# A nanobody against a Desulfovibrionaceae protein, side chain by side chain

The target was a protein from the bacterial family Desulfovibrionaceae, or possibly one domain of it.

Target sequence: MGYRSDVGLALTQAAVQTLNEKMNALDKTSEAFAVITDFFAYADKHFEDTDSGSEVYLWEHLKWYEEFPDVGFIEHLLAELDWDDFLFIRIGEELEDIDTRGSFWDNPFDLGISRSIVISDPND

The site took in helical residues W83 and D84, strand residues including L87, I89 and T100, and loop residues stretching from G102 to R115. The binder was a nanobody, numbered here sequentially along its chain.

Starting nanobody: EVQLVESGGGLVQAGGSLRLFCAASGFTFSDYEVAWLRQAPGKRREWVALIRPSGIIRYADSVKDRFTISRDNAKNTVSLQMNSLKPEDTAIYFCARKDEYGRALWGQGTQVTVSS

Computed backbone of the complex, before any changes:
Amino acid sequence: MGYRSDVGLALTQAAVQTLNEKMNALDKTSEAFAVITDFFAYADKHFEDTDSGSEVYLWEHLKWYEEFPDVGFIEHLLAELDWDDFLFIRIGEELEDIDTRGSFWDNPFDLGISRSIVISDPND
Amino acid sequence: EVQLVESGGGLVQAGGSLRLFCAASGFTFSDYEVAWLRQAPGKRREWVALIRPSGIIRYADSVKDRFTISRDNAKNTVSLQMNSLKPEDTAIYFCARKDEYGRALWGQGTQVTVSS
Repeated sequence: MGYRSDVGLALTQAAVQTLNEKMNALDKTSEAFAVITDFFAYADKHFEDTDSGSEVYLWEHLKWYEEFPDVGFIEHLLAELDWDDFLFIRIGEELEDIDTRGSFWDNPFDLGISRSIVISDPND
Repeated sequence: EVQLVESGGGLVQAGGSLRLFCAASGFTFSDYEVAWLRQAPGKRREWVALIRPSGIIRYADSVKDRFTISRDNAKNTVSLQMNSLKPEDTAIYFCARKDEYGRALWGQGTQVTVSS
């Protein structure tokens, strides 16, 4: 069980390069390497903008705890990146639990949060 | 009601200057990261300058040393001083604020046209 989040991350081409450099610096025999590699490979959505070299990732319904190797890797990456080179959004299960970092004002993916009211018919 | 209104656009000759203004209602600019962006015909909207609540200011390389963003807390406005204007600066200029969801809240824009 545990508290779940949805996470979006948009990166400029420069930030993608930094991401790749940090991935390449990992100990490839470590369990952490396998976990981190799988995390990026199995994002729920991953788009590339060929015009700018920017990329966006979406992960849905995951535990976001810094002691996890994949989460810790992203947290360290964001701490190193120029604030203009990424946009990070995490939303948790509670409405007020929103963590937005970075700027990336002209990202081509329109990364953002959408809210809606959901209803269902109990007879269906 | 949260609104942003840009003004100060116009026609100017290359090498000239313009000052754009962005007036806010319904919120205080000093509490939010605010940016100027621009959109030329047939091009994507591009970021130009920003000012953060901390006072940090950043510029796109294409306008660095020519444009100056500033904030007037008493008037609740953000402005963009544009010097040494070039024809390639011709665009609709927008001011924007990030909302709590990471989406930009825009004004209607003001046209800047730089003739050669």

Every structure and binding effect below was computed, and none was measured. Each variant was built on and compared with the template, meaning the best design up to that point. The first template was the starting nanobody, which could not be placed reliably on the target.

## CDR3 and CDR2

Honestly, the Y101H/R103T mutant looked like a step backward in predicted binding. The mutations put a smaller ring and a short, neutral side chain into CDR3. Neither this variant nor the template docked convincingly, so there were no contacts to explain the drop, and the template stayed.

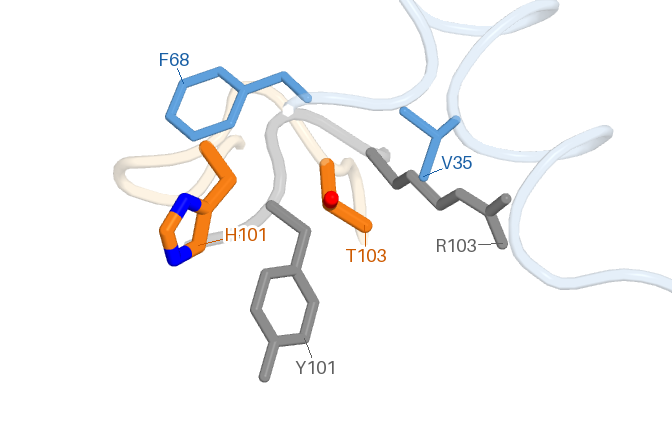
Y101H and R103T near target V35 and F68, with the old binder laid onto the new pose and old side chains in gray, new ones in orange and target residues in blue. Throughout, dashed lines are the polar contacts of just the one model drawn; the description keeps to bonds found in a majority of the models.

L50Y/G102Y vs. the template: far stronger in the prediction, and now with a well-defined pose. In CDR2, Y50 lay against target W83, D84, S103 and W105 and hydrogen-bonded to D84. In CDR3, Y102 covered target L87, I89 and T100, from a position that had previously had no side chain.

Tyrosine offers a broad ring for greasy surfaces and a hydroxyl for polar partners, which plausibly suited both patches. The mutations arrived together, so the credit could not be divided. This variant became the template.

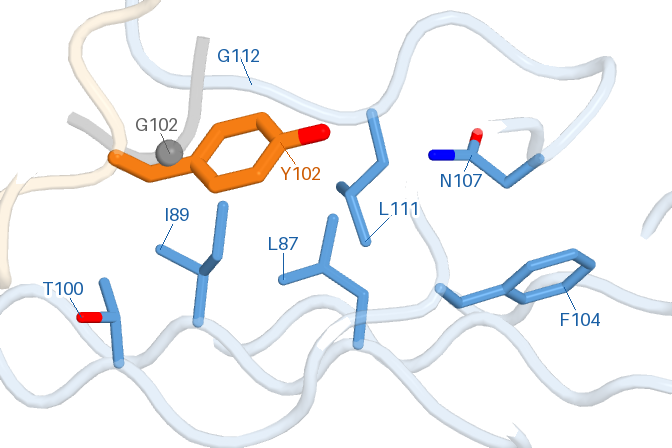
G102Y among target L87, I89, T100, F104, N107, L111 and G112.

The Y50L/Y102V variant's modelled grip on the target was far looser than before, and the pose became unreliable. Leucine could not make Y50's hydrogen bond to target D84, and valine had much less reach than Y102 toward target L87, I89 and T100. Either loss could have been responsible. Both tyrosines stayed.

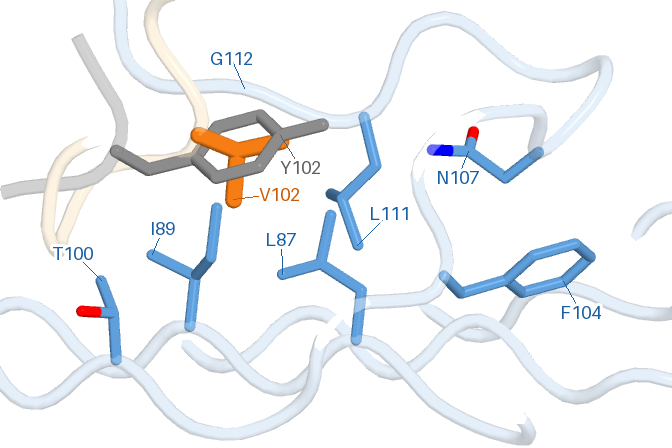
Y102V, laid onto the earlier pose, with target L87, I89, T100 and neighbors.

## Along the CDR3 loop

The way I saw it, E100Q/Y101M was a large loss for predicted binding, leaving no trustworthy pose. In the template, binder E100 had made no consistent contact and Y101 had only grazed target I113. Such sparse contacts did not explain the result, though the removed negative charge or an altered loop shape may have mattered.

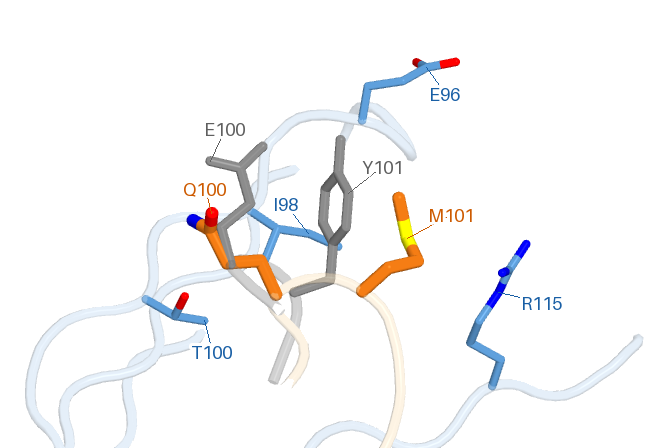
E100Q and Y101M, laid onto the earlier pose, near target E96, I98, T100 and R115.

Next came K98R/D99E. It badly hurt computed binding, and the nanobody no longer settled into a clear position. Binder K98 had rested against target W105, while D99 had no steady partner on the target. Both mutations kept their charge and lengthened the side chain, and the pair gave no way to tell which was at fault.

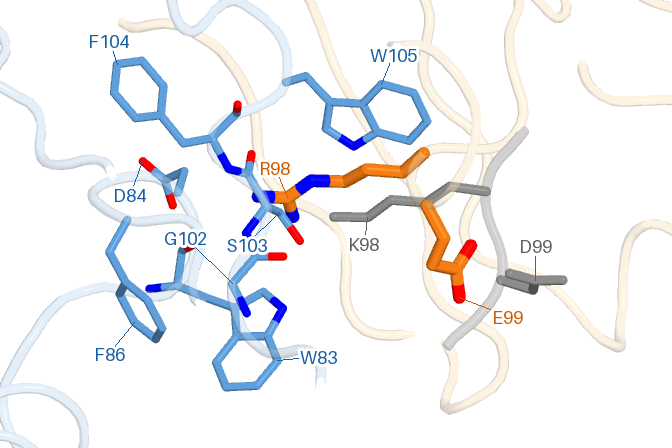
K98R and D99E, laid onto the earlier pose, with target W83, D84, S103, W105 and neighbors.

Note on D99I/Y102I: predicted binding went sharply down, and the docking turned uncertain. Isoleucine replaced the ring that had covered target L87, I89 and T100, and it also removed the charge at binder position 99. Both variants that changed D99 had now fared badly, hinting at a role within the loop, but each carried another mutation.

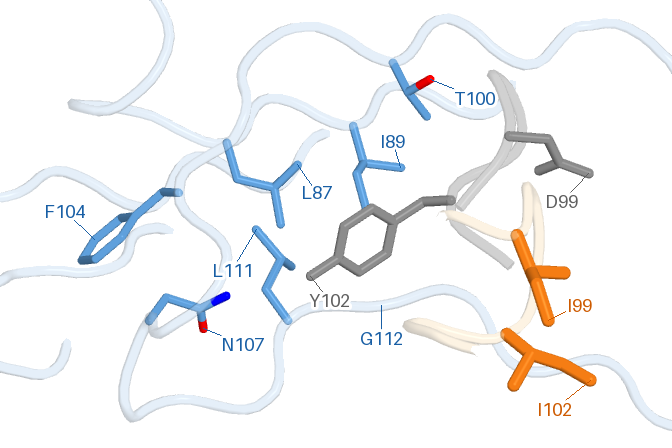
Y102I and D99I, laid onto the earlier pose, with target L87, I89, T100 and neighbors.

Honestly, the Y101L/R103H mutant looked like an improvement in the model. Where Y101 had merely brushed target I113, L101 nestled against I113 and R115 and made a backbone-to-backbone hydrogen bond with I113. Where R103 had lacked a steady contact, H103 sat on target G112 and hydrogen-bonded to the I113 backbone.

The smaller side chains may have let CDR3 come close enough to pair with this target loop, although neither mutation was tested alone. Binder Y102 kept its contacts with I89 and T100 but no longer L87. This variant became the template.

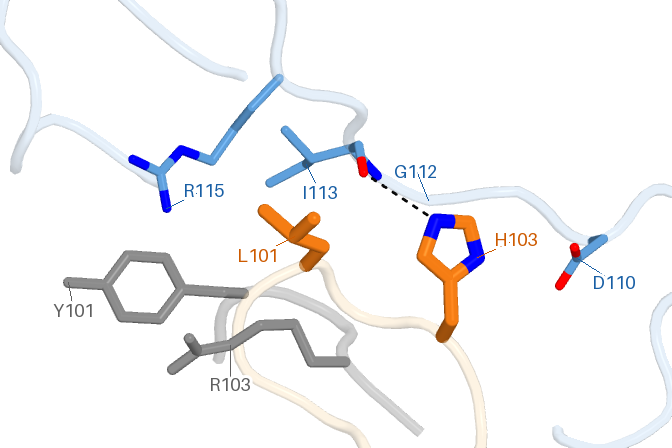
Y101L and R103H beside target D110, G112, I113 and R115, with the old binder laid onto the new pose.

A104G vs. the template: far weaker by prediction, with no dependable pose. Binder A104 had only just reached target W105, so the lost contact seemed too small to account for this. Glycine gives a backbone more freedom, and a floppier CDR3 was one possible reason. Alanine stayed.

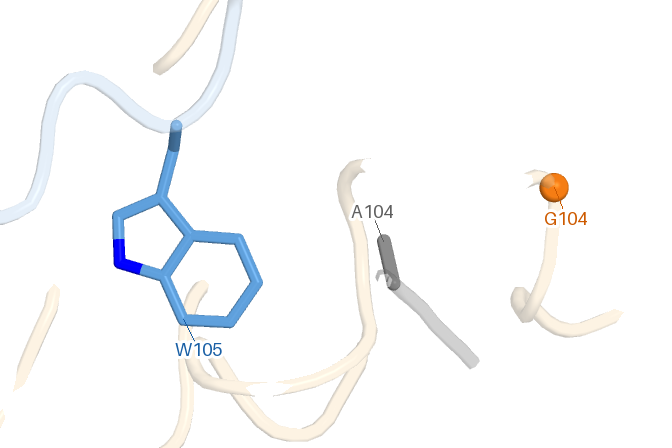
A104G, laid onto the earlier pose, next to target W105.

## Across the three CDRs

The Y50L/Y102A variant's predicted hold was much looser than the template's, and its placement was unclear. It gave up Y50's ring and hydrogen bond at target W83 and D84, and left only a methyl group where Y102 had met target I89 and T100. Stripping both patches at once probably cost too much contact, but did not show which mattered more.

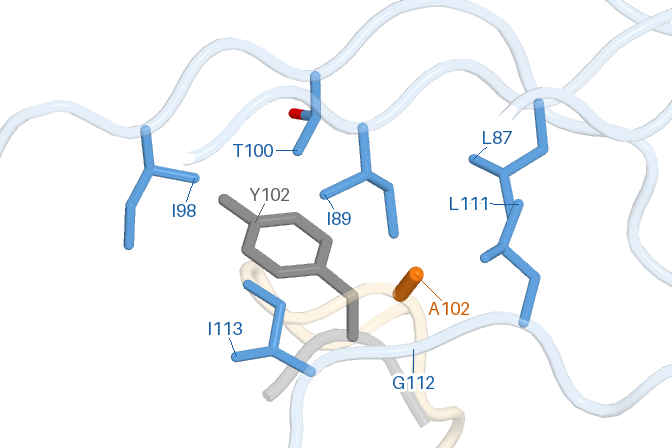
Y102A, laid onto the earlier pose, with target L87, I89, T100 and neighbors.

As I read it, E33D/L101Y was a heavy loss for modelled binding, with no convincing pose. Binder E33, in CDR1, had hydrogen-bonded to target W83, S103 and W105 and leaned on W105. Aspartate carries the same charge but is a carbon shorter, so it may have fallen short of those partners.

L101Y also swapped out the leucine seated against target I113 and R115. An earlier template had docked with Y101, however, so tyrosine was not inherently incompatible with this site.

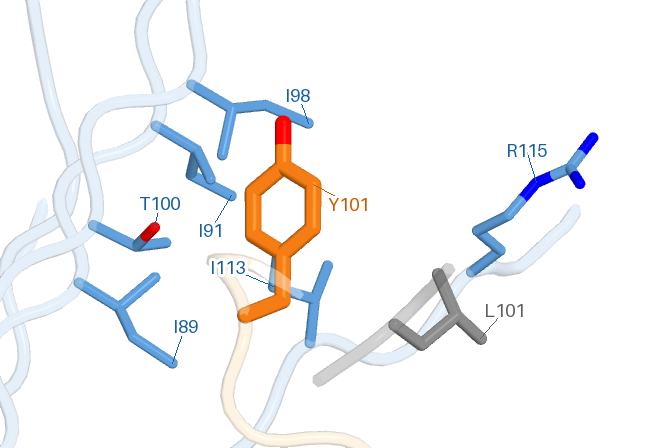
L101Y, laid onto the earlier pose, with target I113, R115 and neighbors.

Then there was K98V/A104I. It severely hurt predicted binding and left the pose unresolved. Both binder positions had bordered target W105, with K98 lying against it and A104 at its edge. Valine may have been too short to replace lysine, or isoleucine too bulky to replace alanine. Adding hydrophobic side chains around a tryptophan was not enough.

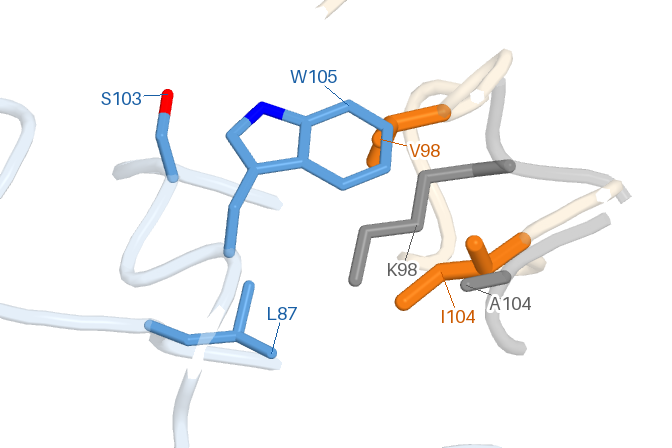
K98V and A104I, laid onto the earlier pose, near target L87, S103 and W105.

Note on R58H/K98Y: computed binding fell steeply, and no reliable arrangement emerged. Binder R58, in CDR2, had rested on target D82 and formed salt bridges with D82 and D84. Histidine is shorter and mostly neutral, making it a poor substitute on chemical grounds. K98Y also put a rigid ring in place of the flexible, charged chain beside target W105, so the blame could not be assigned.

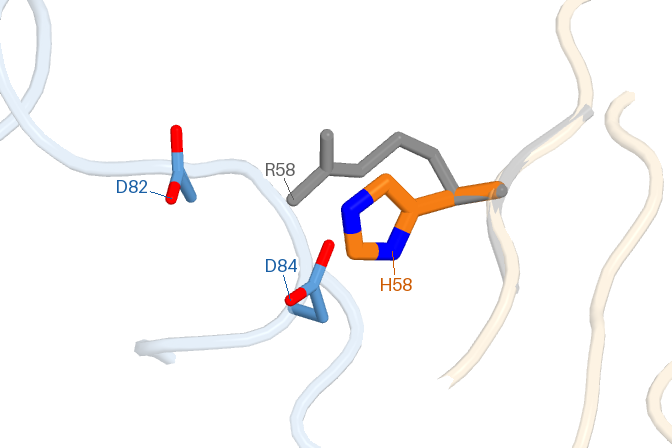
R58H, laid onto the earlier pose, facing target D82 and D84.

## The strand patch and the helix

Honestly, the Y102L mutant looked like a wash for predicted binding. Leucine touched target I89 and T100 just as tyrosine had, although binder H103 lost its contact with target G112. This suggested that position 102 needed suitably shaped hydrophobic bulk more than an aromatic ring. With nothing gained, the template kept Y102.

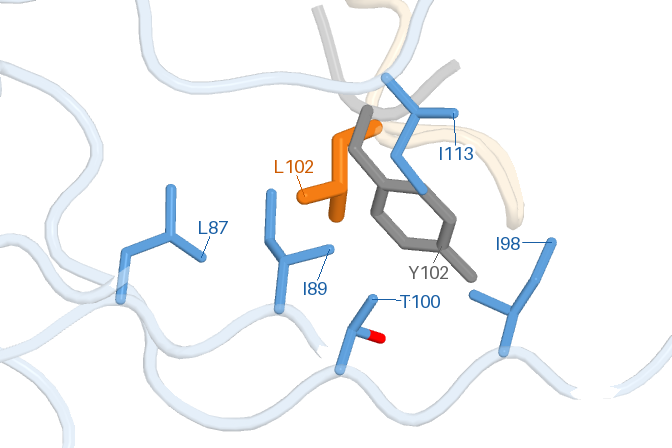
Y102L with target L87, I89, I98, T100 and I113.

Y50L vs. the template: far weaker in the model, with the defined pose gone. Here the mutation stood alone. Leucine removed both the flat ring against target W83, D84, S103 and W105 and the hydroxyl that could bond to D84, and the result did not separate those roles. It did suggest that Y50L could have accounted for the drops in the earlier double mutants containing it.

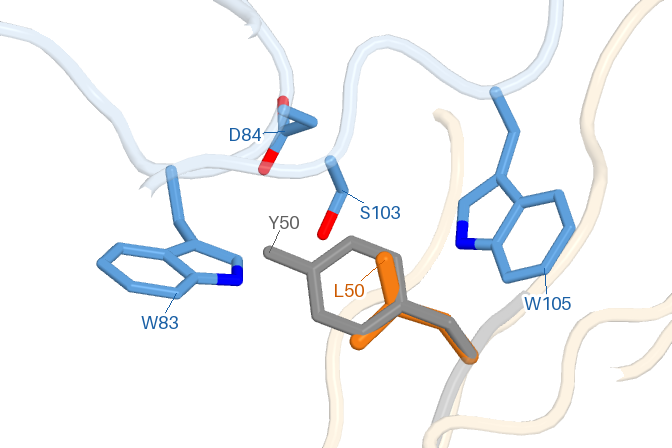
Y50L, laid onto the earlier pose, with target W83, D84, S103 and W105.

## Around target W105 and I113

The K98L/Y102I variant's expected grip was far looser than before, and it could not be placed with any certainty. Binder position 98 lost its positive charge and some length beside target W105, while position 102 traded its ring over I89 and T100 for isoleucine. Since leucine had been tolerated at 102, the trouble could have been K98L, isoleucine's branching close to the backbone, or both.

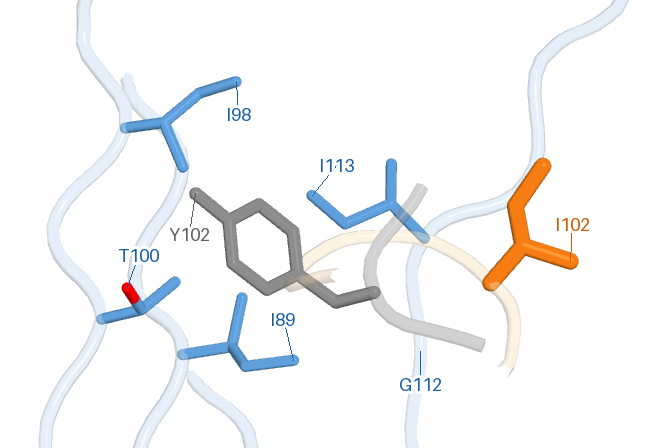
Y102I, laid onto the earlier pose, with target I89, I98, T100, G112 and I113.

To my eye, R52S/L101I was a major loss for predicted binding, again without a settled pose. Binder R52, in CDR2, had lain against target W83, and serine was probably too short to do the same. Moving the branch point at position 101 may also have disturbed the fit against target I113 and R115 or the backbone bond to I113. The template stayed.

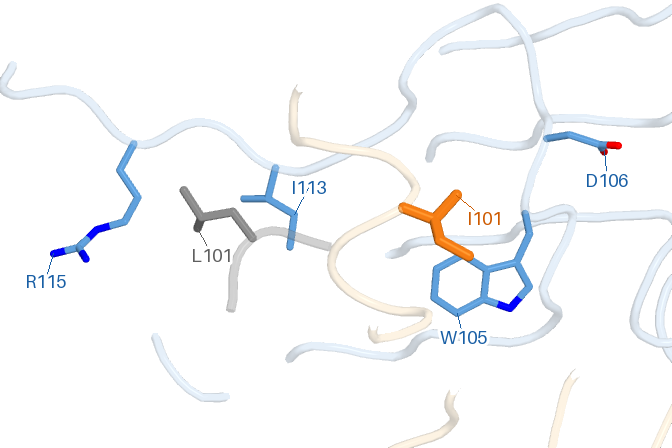
L101I, laid onto the earlier pose, with target W105, D106, I113 and R115.

That brought up K98R on its own. It helped predicted binding. Lysine had touched only target W105, whereas arginine kept that contact, reached L87 and hydrogen-bonded to the backbone of S103. Binder E33 lost its own hydrogen bond to S103.

Arginine's broad, flat, charged tip can lie against an aromatic ring while donating hydrogen bonds, which likely suited this spot. The earlier K98R/D99E drop may therefore have come from D99E, or from the different template, which lacked L101 and H103. K98R was kept.

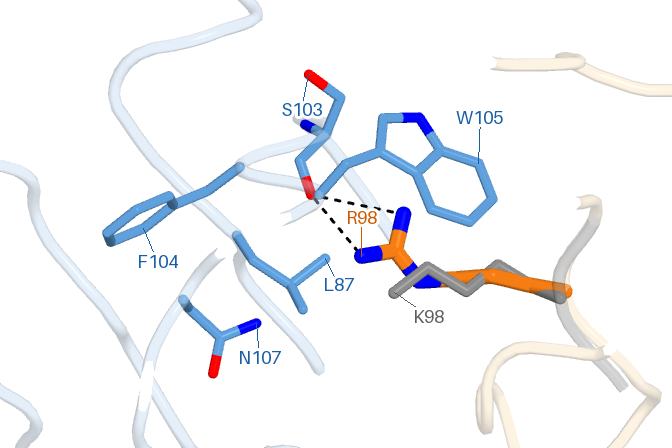
K98R among target L87, S103, F104, W105 and N107.

## What this target wants

The K98R variant was the best design overall. It carried L50Y, K98R, Y101L, G102Y and R103H, had a confidently modelled interface, and was predicted to bind far better than the starting nanobody.

Final nanobody: EVQLVESGGGLVQAGGSLRLFCAASGFTFSDYEVAWLRQAPGKRREWVAYIRPSGIIRYADSVKDRFTISRDNAKNTVSLQMNSLKPEDTAIYFCARRDELYHALWGQGTQVTVSS

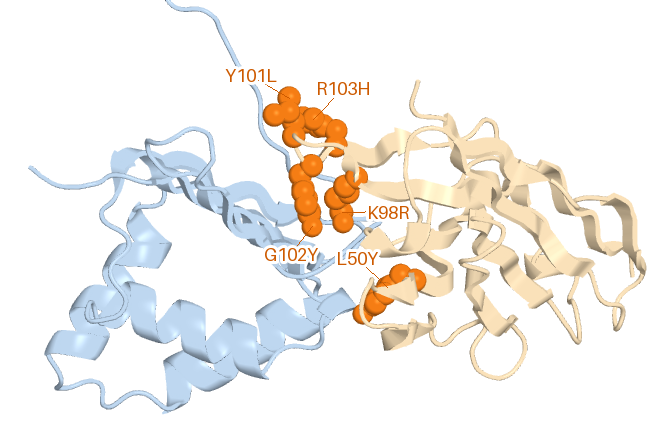
The final complex, with the target in pale blue, the binder in pale orange and side chains that differ from the start as orange spheres.

The predictions favored surrounding target W105, which met binder E33, A35, L37, Y50, A96 and R98. The clearest preferences were tyrosine at 50, whose ring and hydroxyl also served target W83 and D84, and arginine at 98, long and able to bond to the target backbone.

Around the helix, the favored design used a glutamate at 33 to hydrogen-bond with target W83 and W105, R52 to lie against W83, and R58 to pair with the acidic D82 and D84. These positions were only changed in double mutants, so their individual importance was less certain. The framework also contributed, with R44 forming a salt bridge to target D49 and W47 contacting D84 and D106.

On the strand patch, the predictions favored a large hydrophobic residue at binder position 102. Leucine did about as well as tyrosine, which in the final complex covered target L87, I89 and T100 and hydrogen-bonded to T100. Beside it, L101 and H103 together engaged target G112, I113 and R115, including the I113 backbone.

The mutations most clearly disfavored were Y50L and A104G, each very costly alone. On weaker evidence from pairs, the predictions also argued against shortening binder residues 33, 52 or 58, putting uncharged residues at 98, using small or beta-branched residues at 102, and altering D99 or E100, even though those two showed no steady contact with the target.